Polynucleotide kinase, an enzyme that phosphorylates the 5′ ends of nucleic acids, is our target, and the chain used here may represent just one domain.

Target sequence: MKIATWDIDGVIFLGEDLPGCTPRPNDFIITGRSFEEADETLEMLHERGIHNRVFFNPIPFHKKTRESSGIHKANTIIYLLRNGYDVVYHFEDDPIQEEIIEKMVPEIKVIRINHKNEIELENVRQGER

The site combines nonpolar side chains on strands, loops with exposed backbone, and several charged residues. Facing it is a 63-residue minibinder that engages mainly through its first two helices.

Starting binder sequence: MRKKLTPEDADFIIDAFIEGSKGRPPEVVRANRRHFKELLKSYGTDFPTPEQLRKARAWIAKL

Co-folded model of the target and the binder:
Amino acid sequence: MKIATWDIDGVIFLGEDLPGCTPRPNDFIITGRSFEEADETLEMLHERGIHNRVFFNPIPFHKKTRESSGIHKANTIIYLLRNGYDVVYHFEDDPIQEEIIEKMVPEIKVIRINHKNEIELENVRQGER
Amino acid sequence: MRKKLTPEDADFIIDAFIEGSKGRPPEVVRANRRHFKELLKSYGTDFPTPEQLRKARAWIAKL
Repeated sequence: MKIATWDIDGVIFLGEDLPGCTPRPNDFIITGRSFEEADETLEMLHERGIHNRVFFNPIPFHKKTRESSGIHKANTIIYLLRNGYDVVYHFEDDPIQEEIIEKMVPEIKVIRINHKNEIELENVRQGER
Repeated sequence: MRKKLTPEDADFIIDAFIEGSKGRPPEVVRANRRHFKELLKSYGTDFPTPEQLRKARAWIAKL
């Protein structure tokens, strides 16, 4: 069964008033959020009805970067592939992390989410001009 | 540059957003439709086949 992985920030969470994507129940979530953030993050996901398995970043909150987050996600995808999961797609909003994942795991496809324009267009009440 | 999507890739992505929406509240379904609509725009003519485009548009039209 082909599966995907999903980032949290910029994909599932967009901010207080803007709902993001909701993944398929059988997909995994891979986040740059540290284990220090895990309890709060799981609570927020649960409030959205999202119960997918989440892979947190082992790098501490104050030491992580966009680059280290991308490496963590790539390493987690490699781990899943090694353990027999047919990971084919990763949903991501950060172009820096997209590049890192594509370089480290060239056998998968990164699907880049850009939610900014869609949200602005949907707030135009007269419909599309 | 983005890798070209095969028809199988496009079908998976369409179904991923539809399946993520099943059984969810209307605002969640609308959010998935909005984000999928933007994703279609970002790929332009490289994303769906004519049949998949019909499926995608029918689902988006429920916004």

Every structure and change in binding described here is computed by a model, and none is measured. Each candidate is made from the working design, the best so far, and compared with it.

What happens if the binder takes Asn32Arg and Tyr43Arg, both in helix 2? Asn32 hydrogen-bonds to the backbone of target Thr22, while Tyr43 only grazes target Val110 and Ile111.

Prediction: A large loss, and the binder can no longer be placed reliably. Arginine may be too long for the space where asparagine meets the backbone, though either mutation could be responsible.

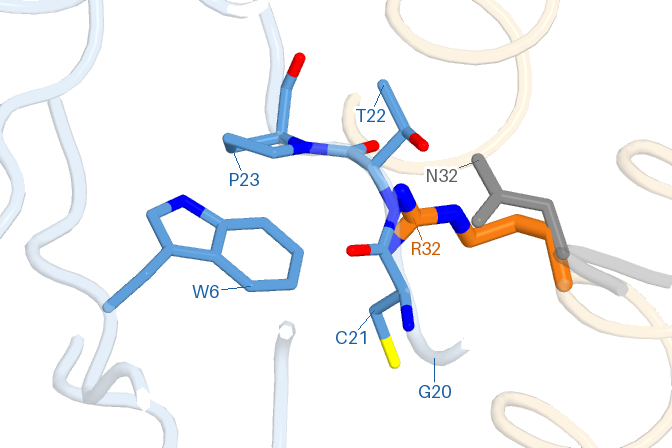
Asn32Arg laid onto the earlier pose, with the old side chain gray, the new one orange, and target residues including Cys21 and Thr22 blue. Only one of the repeated predictions is pictured each time, with dashes for its possible hydrogen bonds; the text goes by what most predictions agree on, which may be fewer bonds.

What about Leu5Ala, in the binder's opening loop? Leu5 makes only glancing contact with target Ile111.

Prediction: The candidate ranks far worse, with no dependable binding arrangement. So faint a contact does not explain a loss this large.

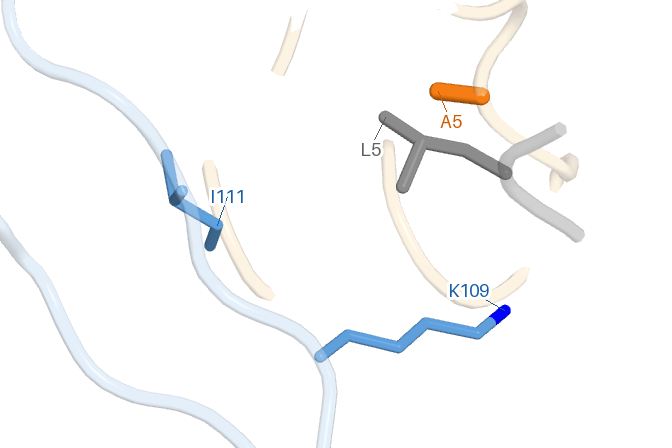
Leu5Ala beside target Lys109 and Ile111.

How does Phe17Ile fare in helix 1? The binder's phenylalanine rests against target Trp6 and Cys21.

Prediction: Modelled affinity falls steeply, and the binder's position becomes uncertain. Isoleucine is also nonpolar, but its shorter, branched shape probably cannot replace the reach of a flat ring.

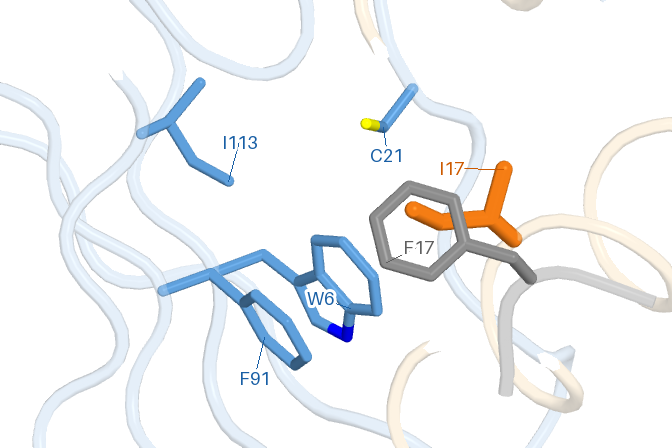
Phe17Ile with target Trp6, Cys21, Phe91 and Ile113.

What follows from pairing Ala31Ser with His35Leu in helix 2? Binder Ala31 touches target Pro19, while His35 hydrogen-bonds to that proline's backbone and lies against target Leu14, Gly20 and Cys21.

Prediction: A gain, and both mutations enter the working design. Ser31 now supplies a hydrogen bond to the Pro19 backbone, and Leu35 nestles among target Leu14, Gly20, Ile113 and His115. The pair may divide histidine's polar and nonpolar jobs between them, although neither is tested alone. Elsewhere, target Trp6 trades its contact with binder Phe17 for one with Ala16.

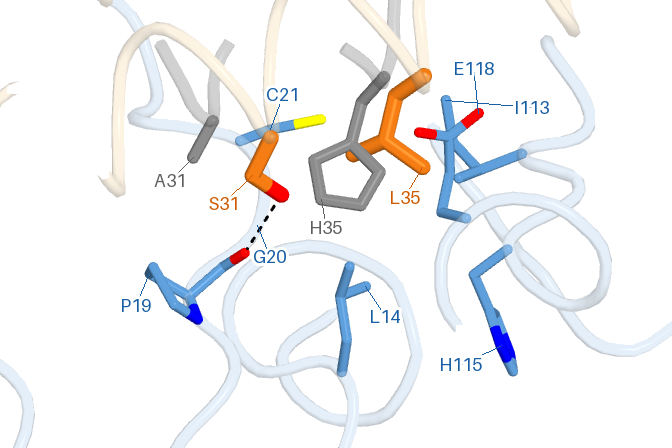
His35Leu and Ala31Ser among target Leu14, Pro19, Gly20, Ile113 and His115.

Where do Lys3Asn and Phe17His take us? Lys3, in the binder's opening loop, hydrogen-bonds to the backbone of target Ile108, and Phe17 leans on target Cys21.

Prediction: This pair ranks far worse. Asn3 merely brushes target Ile108 and Lys109, and His17 scarcely reaches Cys21. A smaller, more polar ring may suit this nonpolar contact poorly, but the lost backbone bond could matter too.

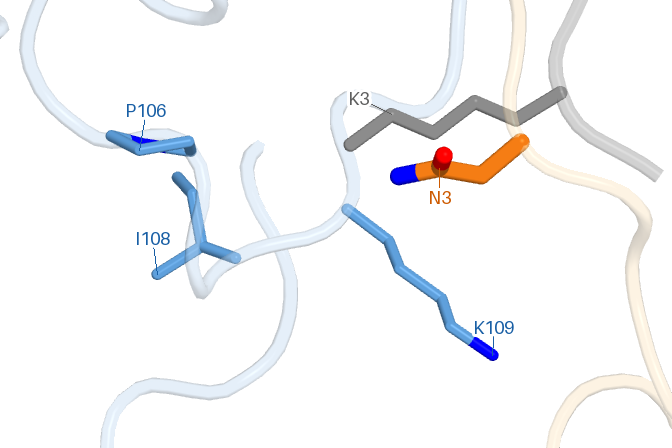
Lys3Asn near target Pro106, Ile108 and Lys109.

What does Ile13Met do in helix 1? The binder's isoleucine sits against Ile111 on a target strand.

Prediction: Computed affinity falls. Met13 still meets Ile111, while contacts shift elsewhere and binder Asn32 loses a hydrogen bond to the backbone of target Gly20. Methionine's flexible chain may cost more to hold still without reaching any new partner.

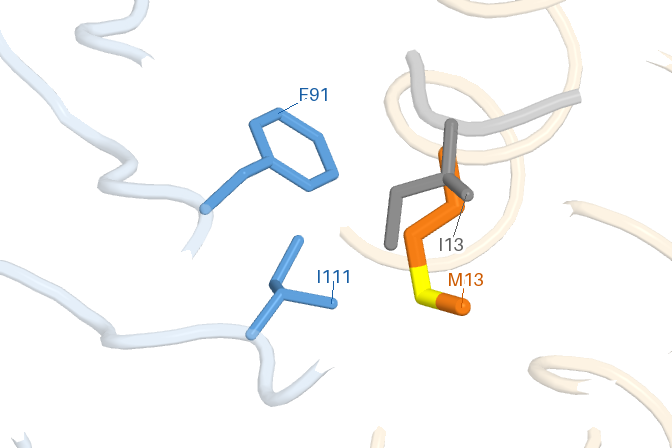
Ile13Met facing target Phe91 and Ile111.

How about Arg24Leu together with Arg33Glu? The binder's Arg24, in the loop between helices 1 and 2, hydrogen-bonds to the backbone of target Arg48. Arg33, in helix 2, has no lasting partner on the target.

Prediction: The loss is large. Leu24 only skims target Thr22, so it seems to surrender a bond for little packing in return. The charge reversal at binder position 33 may also contribute.

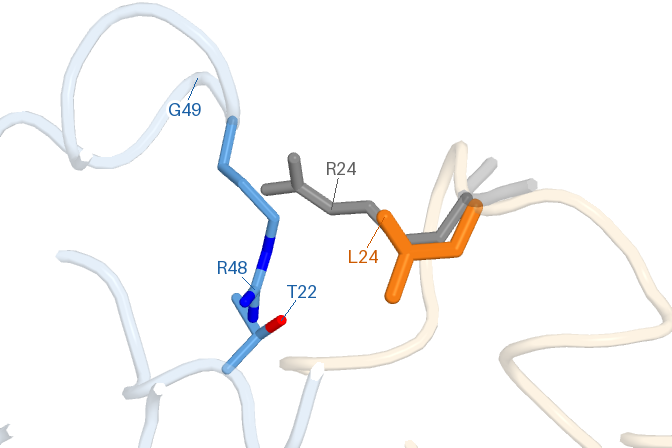
Arg24Leu alongside target Thr22, Arg48 and Gly49.

And if the binder receives Ile13Leu and Arg24Phe? As before, Ile13 contacts target Ile111, and Arg24 bonds to the backbone of target Arg48.

Prediction: The candidate ranks better and becomes the working design. Leu13 reaches target Phe91 as well as Ile111, and Phe24 settles against target Thr22 and Ile50. Binder Asp15 also gains a salt bridge to the target's own Arg24. Broader nonpolar packing plausibly outweighs the lost hydrogen bond, but the credit cannot be assigned to either mutation.

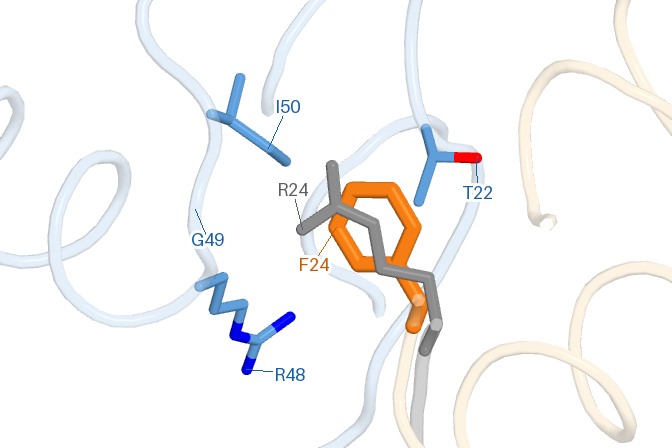
Arg24Phe with target Thr22, Arg48, Gly49 and Ile50.

What would you expect of Pro48Leu? This proline lies in a binder loop beyond helix 2 and makes no regular contact with the target.

Prediction: Modelled affinity rises, and the mutation is carried forward. Leu48 does not engage the target either, but binder Tyr43 gains a hydrogen bond to the backbone of target Arg112. Removing proline's rigid ring might let the nearby helix settle differently, though direct contacts offer no explanation.

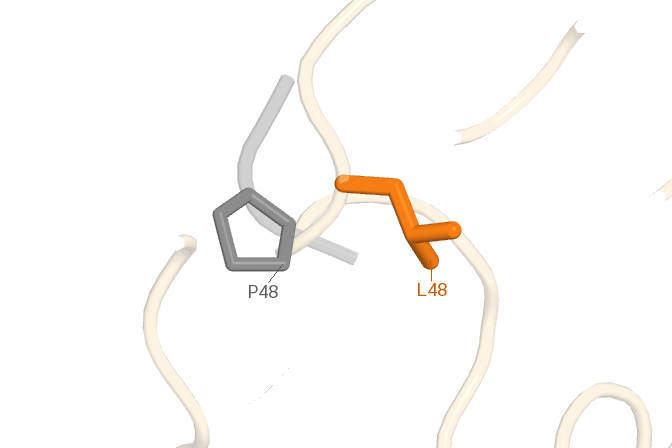
Pro48Leu, with no target residue near enough to draw.

What comes of Glu8Asp, which shortens an acidic side chain in helix 1? Binder Glu8 forms a salt bridge with target Lys2.

Prediction: Essentially no change, so Glu8 stays. Asp8 loses the bridge and only brushes target Tyr89, while binder Ser31 and Asn32 add contacts along target Gly20 to Thr22. The bridge may be worth little, or those additions may offset it.

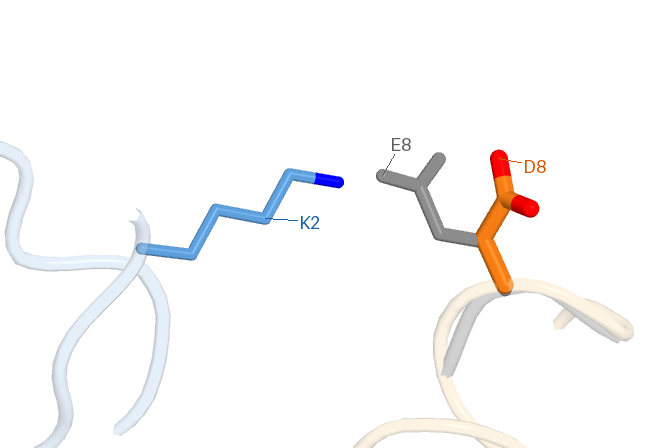
Glu8Asp opposite target Lys2.

How does Arg34Gln play out in helix 2? Binder Arg34 makes a salt bridge with target Glu118 but also lies near the positive charge of target Arg125.

Prediction: The ranking is about level, and Arg34 remains. Gln34 still touches Glu118 and hydrogen-bonds to target Glu122, while binder Ser42 gains a bond to target Asn114. A neutral side chain removes both attraction and repulsion, which may roughly cancel.

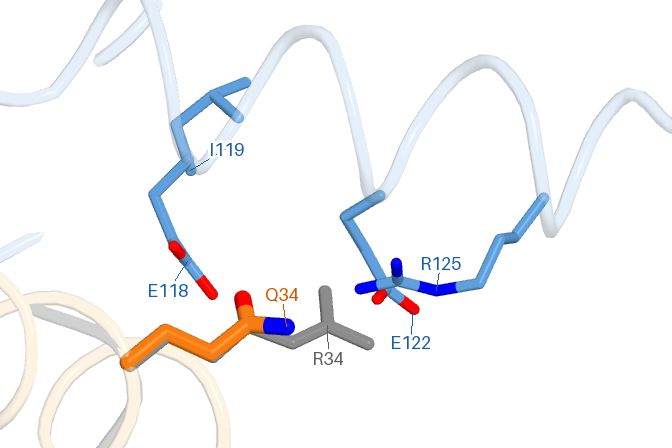
Arg34Gln near target Glu118, Glu122 and Arg125.

What is the effect of Asp15Ala with Leu35Gln? Asp15, in binder helix 1, pairs with target Arg24, and Leu35, in helix 2, contacts target Leu14, Gly20 and His115.

Prediction: A loss. Ala15 offers no replacement for the salt bridge, and Gln35 exchanges leucine's partners for target Cys21. A polar amide probably fits this partly nonpolar patch less well, although the missing bridge could share the blame.

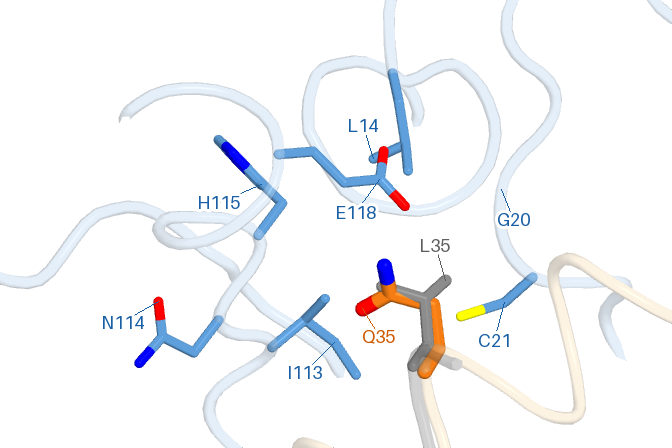
Leu35Gln amid target Leu14, Gly20, Cys21 and His115.

What about Arg2Asn, near the start of the binder? Arg2 makes only marginal contact with target Glu98 and Arg112.

Prediction: Computed affinity holds roughly steady, and the mutation is not kept. Asn2 finds no consistent partner, suggesting that this position contributes little to the interface.

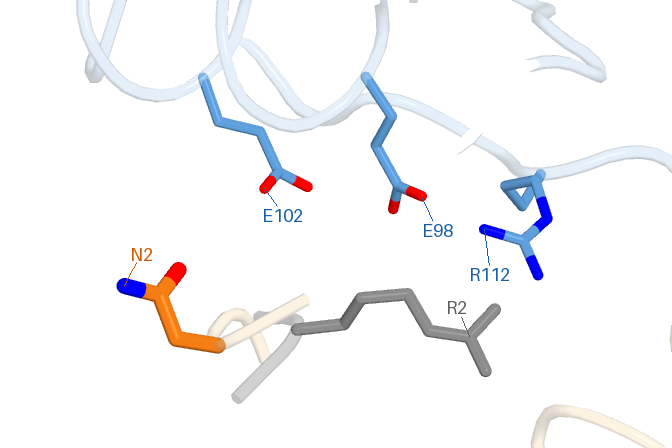
Arg2Asn with target Glu98, Glu102 and Arg112.

How does the binder respond to Leu35Ile, which moves the side chain's branch point? Leu35 lies against target Leu14, Gly20 and His115.

Prediction: The two rank about equally, and leucine stays. Ile35 keeps Gly20 and otherwise meets target Cys21 and Ile113. This patch appears to accept either shape of a medium-sized nonpolar side chain.

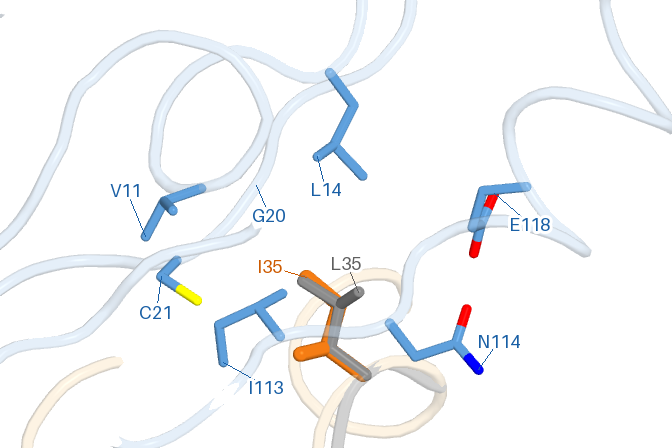
Leu35Ile among target Leu14, Gly20, Cys21 and Ile113.

What happens with Asp9Trp and Tyr43Phe? Asp9, in binder helix 1, hydrogen-bonds to target Tyr89 and forms a salt bridge with target Lys109. Tyr43, in helix 2, now bonds to the target backbone at Val110 and Arg112.

Prediction: Expected affinity falls sharply, and no convincing complex emerges. Tryptophan puts uncharged bulk in place of a small acid, and phenylalanine lacks tyrosine's hydroxyl. Either change could remove a polar anchor.

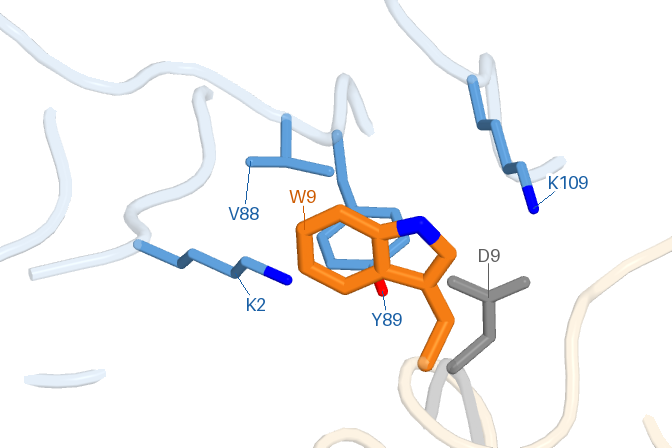
Asp9Trp laid onto the earlier pose, beside target Lys2, Tyr89 and Lys109.

Where does Leu13Ser with Glu38Lys land? Binder Leu13 sits against target Phe91 and Ile111, while Glu38, in helix 2, hydrogen-bonds to target Asn117.

Prediction: It ranks far worse, with a placement too uncertain to read contacts from. Serine is probably too small and polar to cover the strands' nonpolar surface, and lysine may disrupt the Asn117 bond. The two effects cannot be separated here.

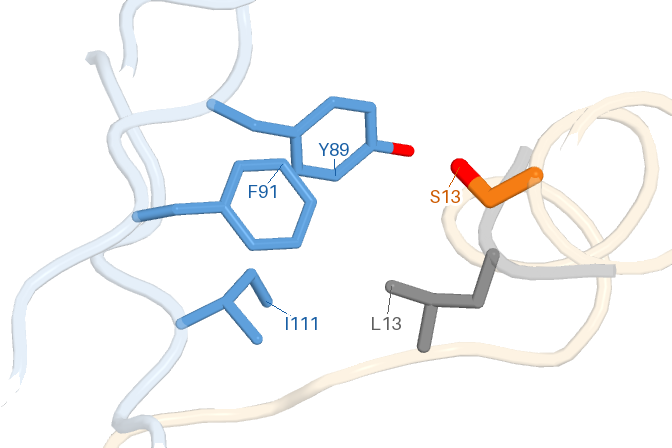
Leu13Ser laid onto the earlier pose, facing target Tyr89, Phe91 and Ile111.

What do Arg2Leu and Phe12Leu bring? Binder Arg2 grazes target Glu98 and Arg112, and Phe12, in helix 1, fits among target Ala4, Arg24, Tyr89 and Phe91.

Prediction: A large loss. Leu2 touches target Arg112, and Leu12 keeps the ring's partners except Ala4. Binder Lys3 loses its bonds to the backbone of target Pro106 and Ile108, and binder Gly20 its bond to target Thr22. Leucine may underfill the ring's space and let the binder shift, though Leu2 could also disturb the opening loop.

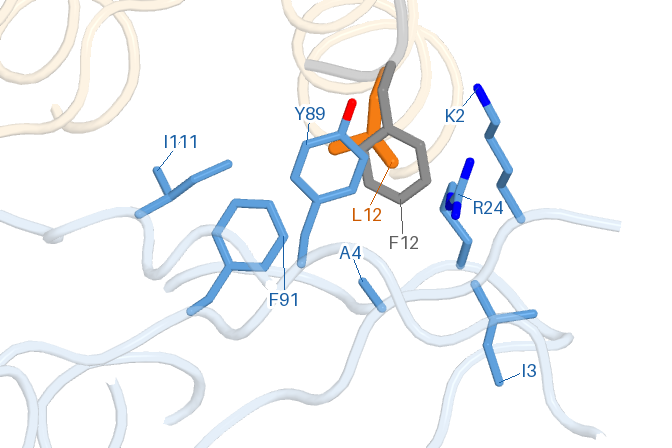
Phe12Leu with target Ala4, Arg24, Tyr89 and Phe91.

The best design overall carries Ile13Leu, Arg24Phe, Ala31Ser, His35Leu and Pro48Leu. It ranks far better than the start, and its interface is predicted with confidence.

Final binder sequence: MRKKLTPEDADFLIDAFIEGSKGFPPEVVRSNRRLFKELLKSYGTDFLTPEQLRKARAWIAKL

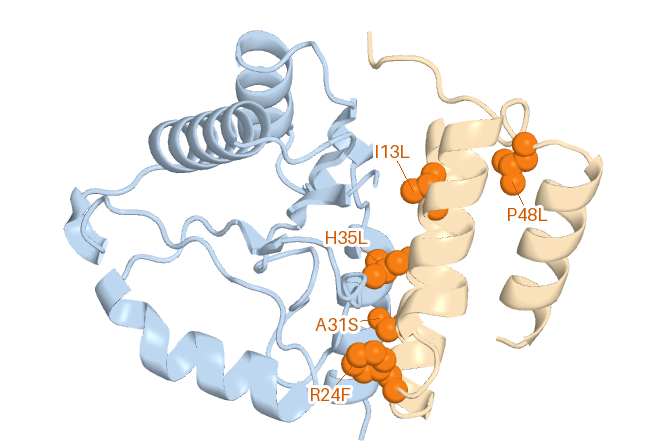
The whole final complex, with the target pale blue, the binder pale orange, and side chains that differ from the start as orange spheres.

So what does this target want from a binder? The predictions favor a nonpolar face on helix 1, with Phe12 and Leu13 covering the target's strands around Tyr89, Phe91 and Ile111, and Phe17 against target Cys21. They also favor leucine or isoleucine at binder position 35 and, in combination with Leu13, phenylalanine at 24 beside target Thr22.

Around this core, the favored design keeps well-matched polar groups: Asp9 for target Tyr89 and Lys109, Glu38 for target Asn117, and Lys3, Ser31, Asn32 and Tyr43 for exposed target backbone. The evidence for these comes from paired mutations, so their individual worth is uncertain. Binder Leu5 and Leu48 are preferred despite little direct contact, while positions 2, 8 and 34 each tolerate a polar substitute.

The predictions argue against shrinking the phenylalanines of helix 1, putting polar side chains into the nonpolar contacts, and replacing short polar anchors with bulky residues.